# Shaping a nanobody against Pcc1

A methionine sits in a strand of the transcription factor Pcc1, offering its backbone for hydrogen bonding and its side chain for hydrophobic packing. It anchors a site that also takes in a neighboring helix and loop.

Target sequence: MKLSLDIPVAEIRNLNQIIDLEMKDVVGRSRMDISNDEENYHINIESPDMASFKAAVSSITRWLIIIKRIEEVN

Starting nanobody (VHH), numbered sequentially along the chain: QVQLVESGGGLVQAGGSLRLSCAASGFTISRYSSAWYRQAPGKEREWVAAIDGISGSIRYADSVKGRFTISRDNAKNTVYLQMNSLKPEDTAVYYCNVTLEFKSGFEIHYWGQGTQVTVSA

Computed backbone of the complex, before any changes:
């Protein structure tokens, strides 16, 4: 299973900090590849099975929600 | 923002040397495995050298052993690749990779944009 996301760098200020905090609860054996240009993060996810894919997508969704909440408070 | 930026590439004659740098911003590389990959025209990206994030062990691809040295300066948040005795076969775009591996087997790979190395005969 594969998923690709492009997210503007302006939309995410604290990507690594949120990943570090939230990755303690991550399950499954997915691989995430992250690169960026001047405008976007390019995020690619490869999962060996559907369960790992569901877990990876759930984690990313939760990370995005947390990031947006932090940006709203500030 | 999280970013890896490679530099130090260029044109060099066979037998020459280059030192590549990979400067990281937005995170601390000392927590992660660091690696260099390269991709020649028409070929797949291949692994070159790595520093393991857990053990600190250094490993090299057979094609570069004895010629290339990977190192890391945690104070400068930078990974280096010293390339000596360069051959035309070393011509490629060189990519920095930083990897965080979790107990579950989940991996996060950060990639730079690459720096071109061209070795002329």

In the starting model, the binder's CDR3 and adjoining framework pair backbones with target residues S30, M32 and I34. The binder's I108 rests on target I19, M32 and I34, while its CDR1 meets the helix at target N16 and D20.

All structures and effects described here come from computation, and none has been measured. Each design is built on the running best and compared with it.

## Between the helix and the strand

The CDR3 replacement I108W scores far below the starting design. The isoleucine lies against target I19, M32 and I34, but with tryptophan the nanobody has no reliable predicted pose. The indole ring is probably too bulky for this space.

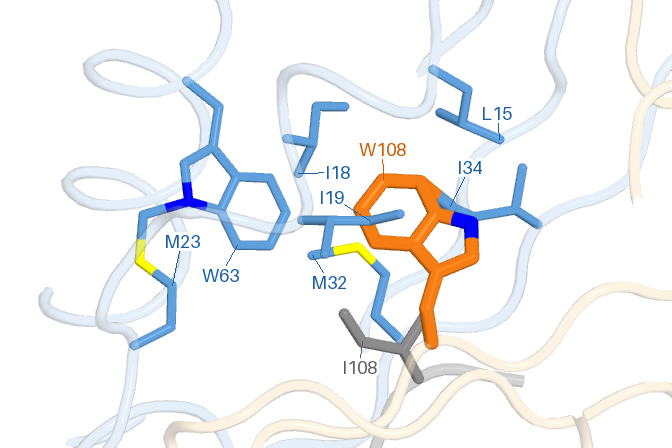
I108W near target I19, M32 and I34, with the old side chain in gray, the new one in orange and target residues in blue. Only one of the repeated predictions is pictured each time, with dashes for its possible hydrogen bonds; the description keeps to bonds found in a majority of the models.

The design G53L/L100K/H109R is predicted to be strongly beneficial. In CDR3, L100 has no stable target contact, whereas K100 forms a salt bridge with target D20. R109 keeps the histidine's packing on target R31 and D33 and its backbone bonds to M32 and I34. It adds a salt bridge to D33, though it also brings positive charge near target R31. Position 53, in CDR2, makes no lasting contact before or after.

Pairing with the two aspartates plausibly explains the gain, even as the binder's Y32 loses its hydrogen bond to target D20, but no replacement can be credited alone. This design becomes the running best, and all three replacements carry forward.

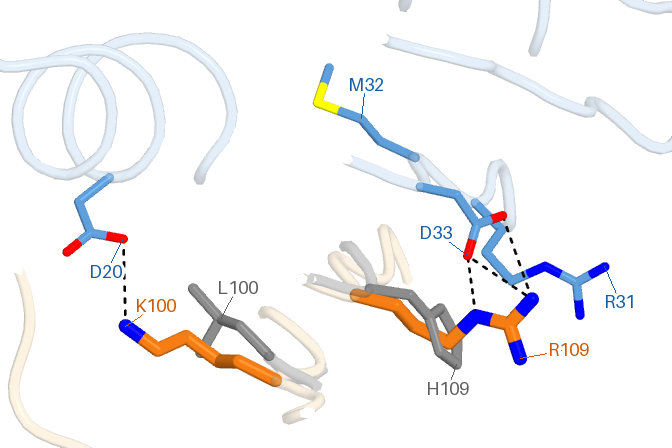
H109R and L100K beside target D20, R31, M32 and D33.

## The CDR3 tip and the target loop

F102H/S104Y is computed to be unfavorable. The binder's F102 covers target D20, M23 and K24, and histidine exchanges that packing for a hydrogen bond to the I19 backbone. Its S104 hydrogen-bonds to the backbone of target K24 and V26, while tyrosine instead leans on V26 and G28. Either exchange could be responsible, and the binder's N-terminus loses contacts as well.

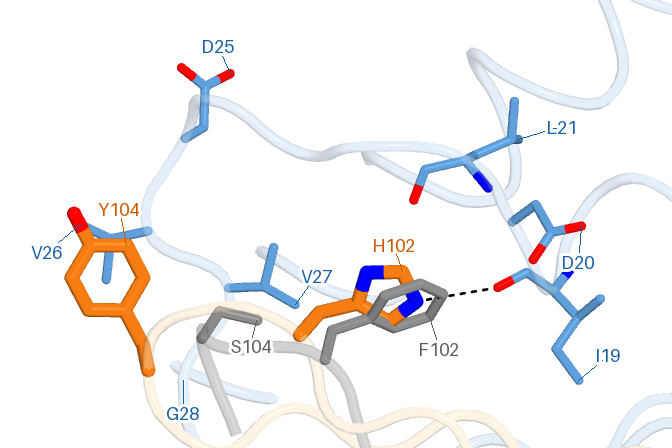
S104Y and F102H with target I19, D20 and the loop from D25 to G28.

With F106I/Y110R, the design falls far below the running best. The binder's F106 normally spreads across target M23, V26, S30 and M32, while its Y110 hydrogen-bonds to target N16 and packs on I34. Without these two rings, the model finds no dependable pose. Lost hydrophobic coverage is a likely cause, though the two effects cannot be separated.

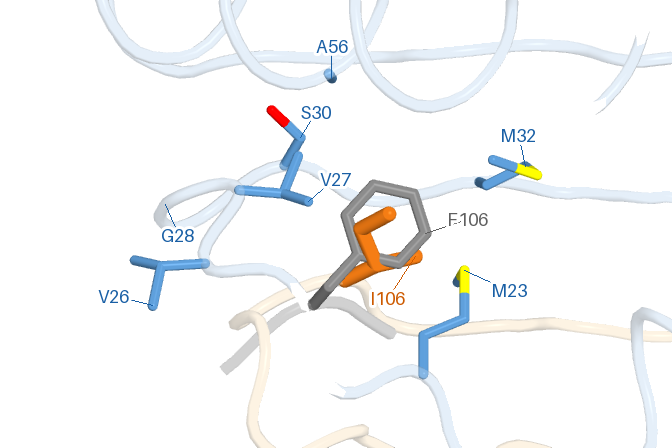
F106I among target M23, V26, S30, M32 and A56.

## The charged face of the strand

S104W/R109W is predicted to be very harmful. The tryptophans remove the serine hydroxyl that binds the target loop and the arginine that pairs with target D33. The resulting pose is too uncertain to show whether bulk or lost polar interactions matter more.

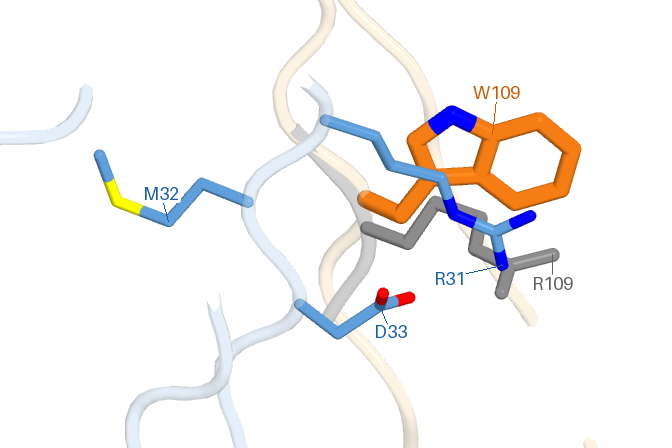
R109W next to target R31, M32 and D33.

The conservative replacement R109K scores below the running best. Lysine preserves the backbone bonds and the packing on target R31 and D33, but the salt bridge to D33 disappears. Positive charge alone seems insufficient here: arginine's longer reach and broad guanidinium group probably suit this carboxylate better, despite the nearby target R31.

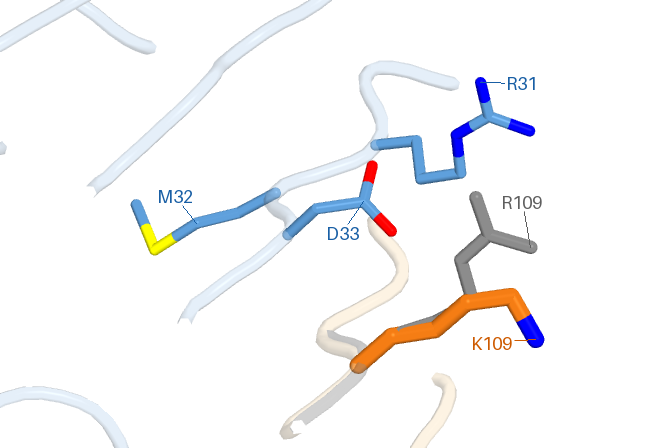
R109K alongside target R31, M32 and D33.

Combining the two replacements S104A/R109K is predicted to be deleterious. Alanine touches target G28 but has no hydroxyl to bond with the backbone of K24 and V26. Lysine now retains only its backbone pairing with target M32 and I34. Because R109K is unfavorable by itself, this result says little about the cost of the alanine.

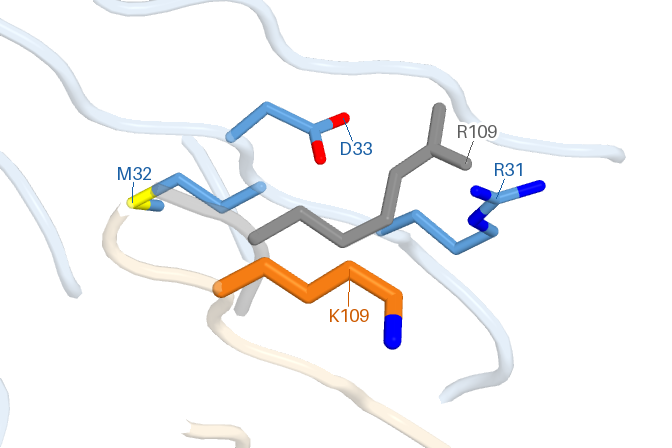
R109K, from the S104A/R109K design, with target R31, M32 and D33.

## The hydrophobic patch and the helix

Y32F/F106W/I108T is computed to be highly unfavorable. In CDR1, F32 lacks the hydroxyl that bonds to target N16. In CDR3, W106 covers more of the target than phenylalanine does, reaching G28, R29 and A56. T108, however, only grazes target I19, M32 and I34, where isoleucine packs on I19 and I34. A broader footprint at one position does not guarantee a better design, and the losses at the other two may outweigh it.

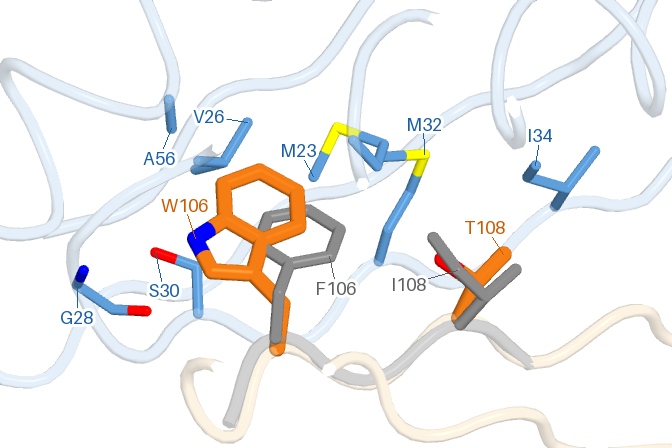
F106W and I108T against target M23, V26, M32, I34 and A56.

The design I108V/R109Y/Y110N scores far below the running best. These consecutive CDR3 replacements shorten the side chain on target I19 and I34, remove the charge facing D33, and take away the tyrosine that links N16 and I34. No trustworthy pose emerges, so the damage cannot be assigned to any one of them.

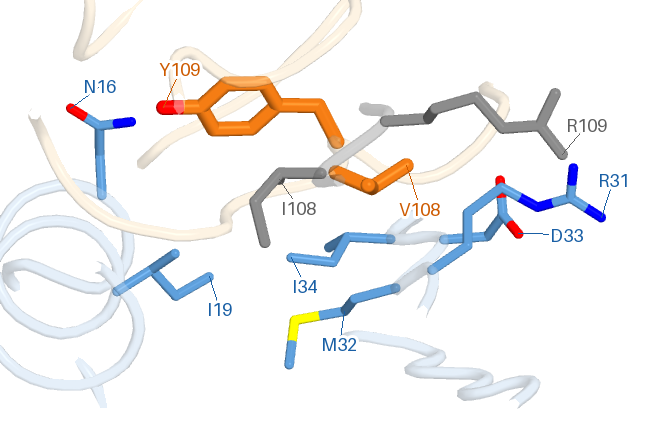
R109Y and I108V, laid onto the earlier design's pose, near target I19, R31, M32, D33 and I34.

On its own, I108M is predicted to be harmful. Methionine keeps the contact with target I34 but loses the one with I19. It is hydrophobic too, so the difference probably lies in shape, with a flexible, unbranched chain fitting less snugly than a compact, branched one.

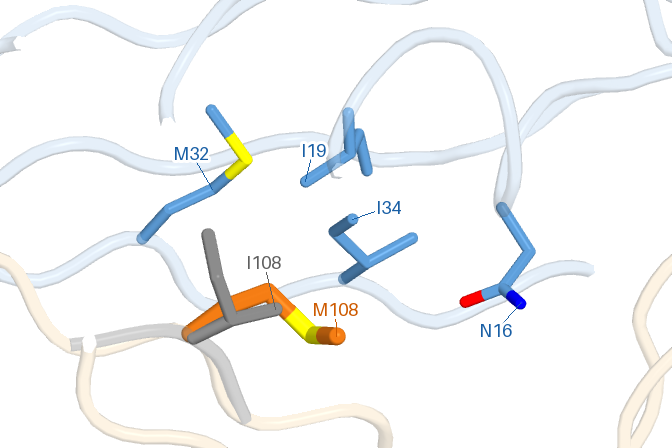
I108M with target N16, I19, M32 and I34.

The CDR1 replacement Y32L is computed to be unfavorable. Tyrosine hydrogen-bonds to target N16, whereas the shorter, nonpolar leucine holds no steady contact. The binder's F102 also loses its packing on target D20. The tyrosine's reach and hydroxyl appear to suit this polar part of the helix.

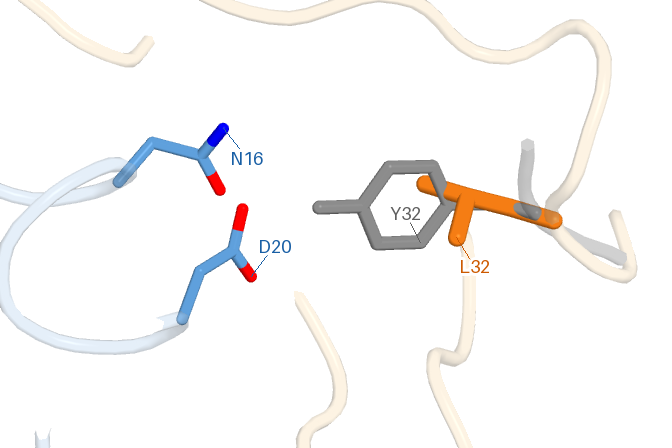
Y32L opposite target N16 and D20.

## The loop backbone

S104T scores above the running best. Serine hydrogen-bonds to the backbone of target K24 and V26. Threonine keeps only the bond to V26 but also packs against D25 and V26. Its extra methyl group likely supplies a closer fit while the hydroxyl stays engaged. T104 is carried into the new running best.

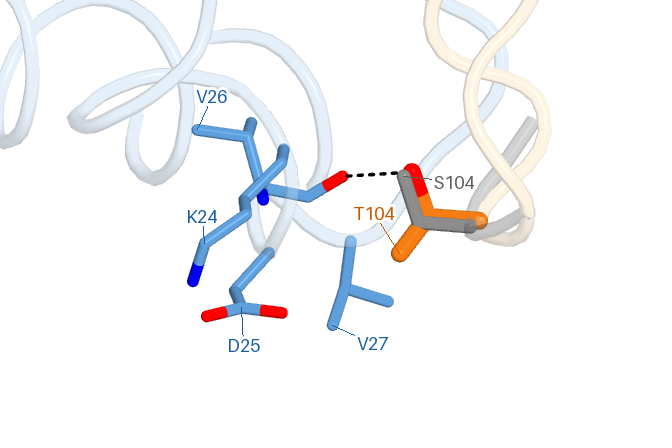
S104T at the target loop formed by K24, D25, V26 and V27.

## The patch and its surroundings

On the binder, R31D/T99I/I108V is predicted to be neutral. Positions 31, in CDR1, and 99, in CDR3, have no persistent target contact with either side chain. Valine packs on target I19 and M32, just as isoleucine does in the running best, which suggests that the shorter branch can be accommodated. Some contacts elsewhere are gained and others lost, and these replacements are not kept.

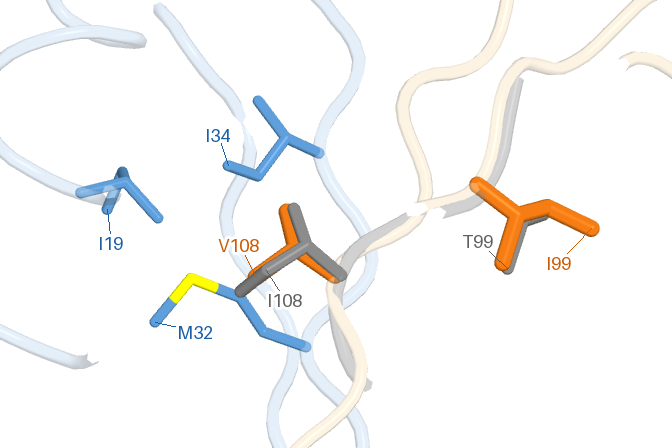
I108V and T99I, shown with target I19, M32 and I34.

S55T/I108V is predicted to be helpful. Valine again preserves the packing on target I19 and M32, and neither serine nor threonine at CDR2 position 55 holds a contact with the target. The binder's Q1 gains a hydrogen bond to target N36, but the contacts at the replaced positions do not explain the improvement. Both replacements enter the running best, without either earning individual credit.

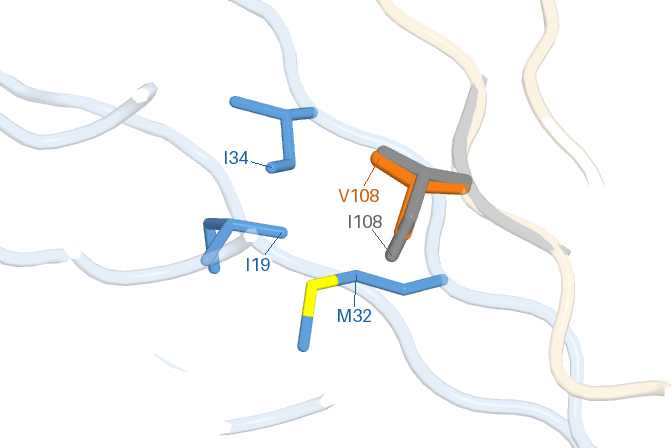
I108V, from the S55T/I108V design, facing target I19, M32 and I34.

The CDR1 replacement F27M scores about level with the running best. Phenylalanine packs on target N16, which methionine merely brushes. The binder's Y110 picks up packing on that asparagine, perhaps compensating, while its Y32 loses the hydrogen bond there. F27 stays in place.

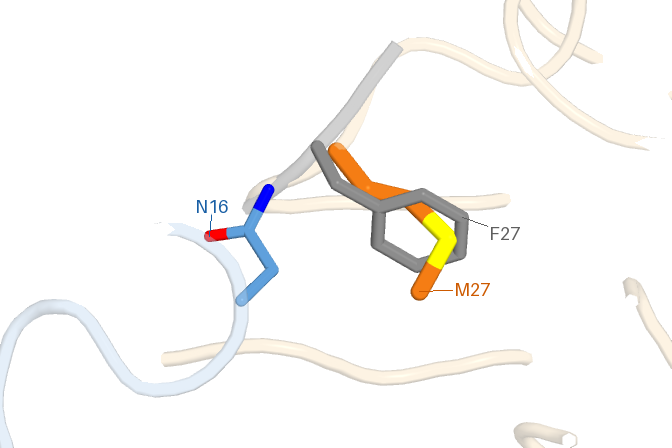
F27M beside target N16.

V108E is predicted to be strongly deleterious. Glutamate still touches target I19, but it loses M32 and places a negative charge near D20. Repulsion and the cost of putting a carboxylate on a hydrophobic surface probably both contribute. The binder's N-terminus also loses hydrogen bonds to target N36 and E38.

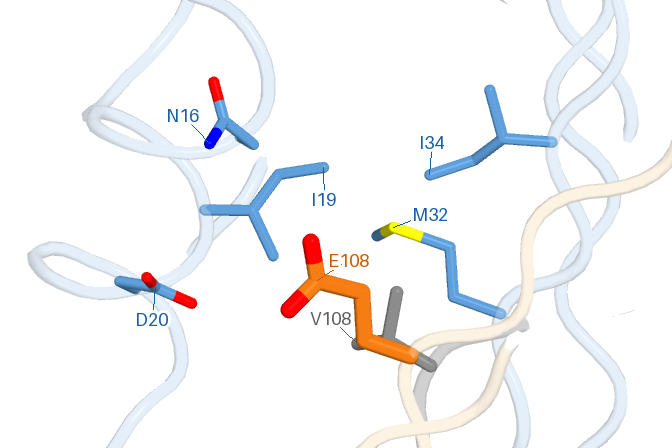
V108E among target N16, I19, D20, M32 and I34.

## The whole interface

The best design overall carries G53L/S55T/L100K/S104T/I108V/H109R. It scores far above the starting nanobody, and its interface is modelled with confidence.

Final sequence: QVQLVESGGGLVQAGGSLRLSCAASGFTISRYSSAWYRQAPGKEREWVAAIDLITGSIRYADSVKGRFTISRDNAKNTVYLQMNSLKPEDTAVYYCNVTKEFKTGFEVRYWGQGTQVTVSA

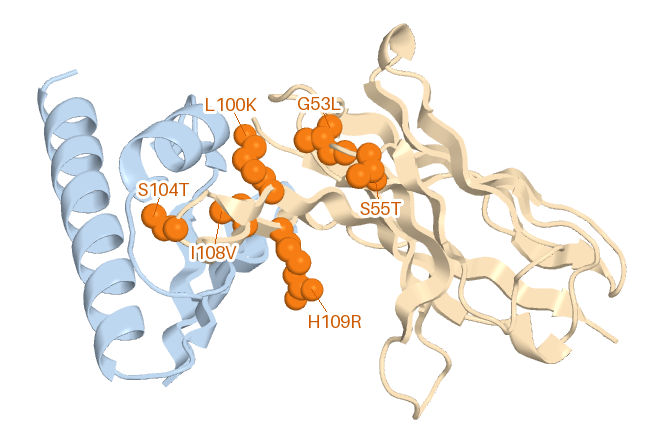
The final complex, with the target in pale blue, the binder in pale orange and the side chains that differ from the start as orange spheres.

The predictions favor a CDR3 that pairs backbones with the Pcc1 strand and places a compact, branched, nonpolar side chain, valine or isoleucine, at binder position 108 against target I19 and M32. They favor arginine over lysine at 109, facing target D33, and support lysine at 100 opposite D20, although that replacement is never tested alone. Threonine at 104 suits the target loop, and tyrosine at 32 suits target N16.

The binder's F102, F106 and Y110 provide broad packing and are worth retaining, with the caveat that each is replaced only alongside other changes. The predictions argue against tryptophan, methionine or negative charge at 108, and against giving up the polar groups at 32, 104 and 109.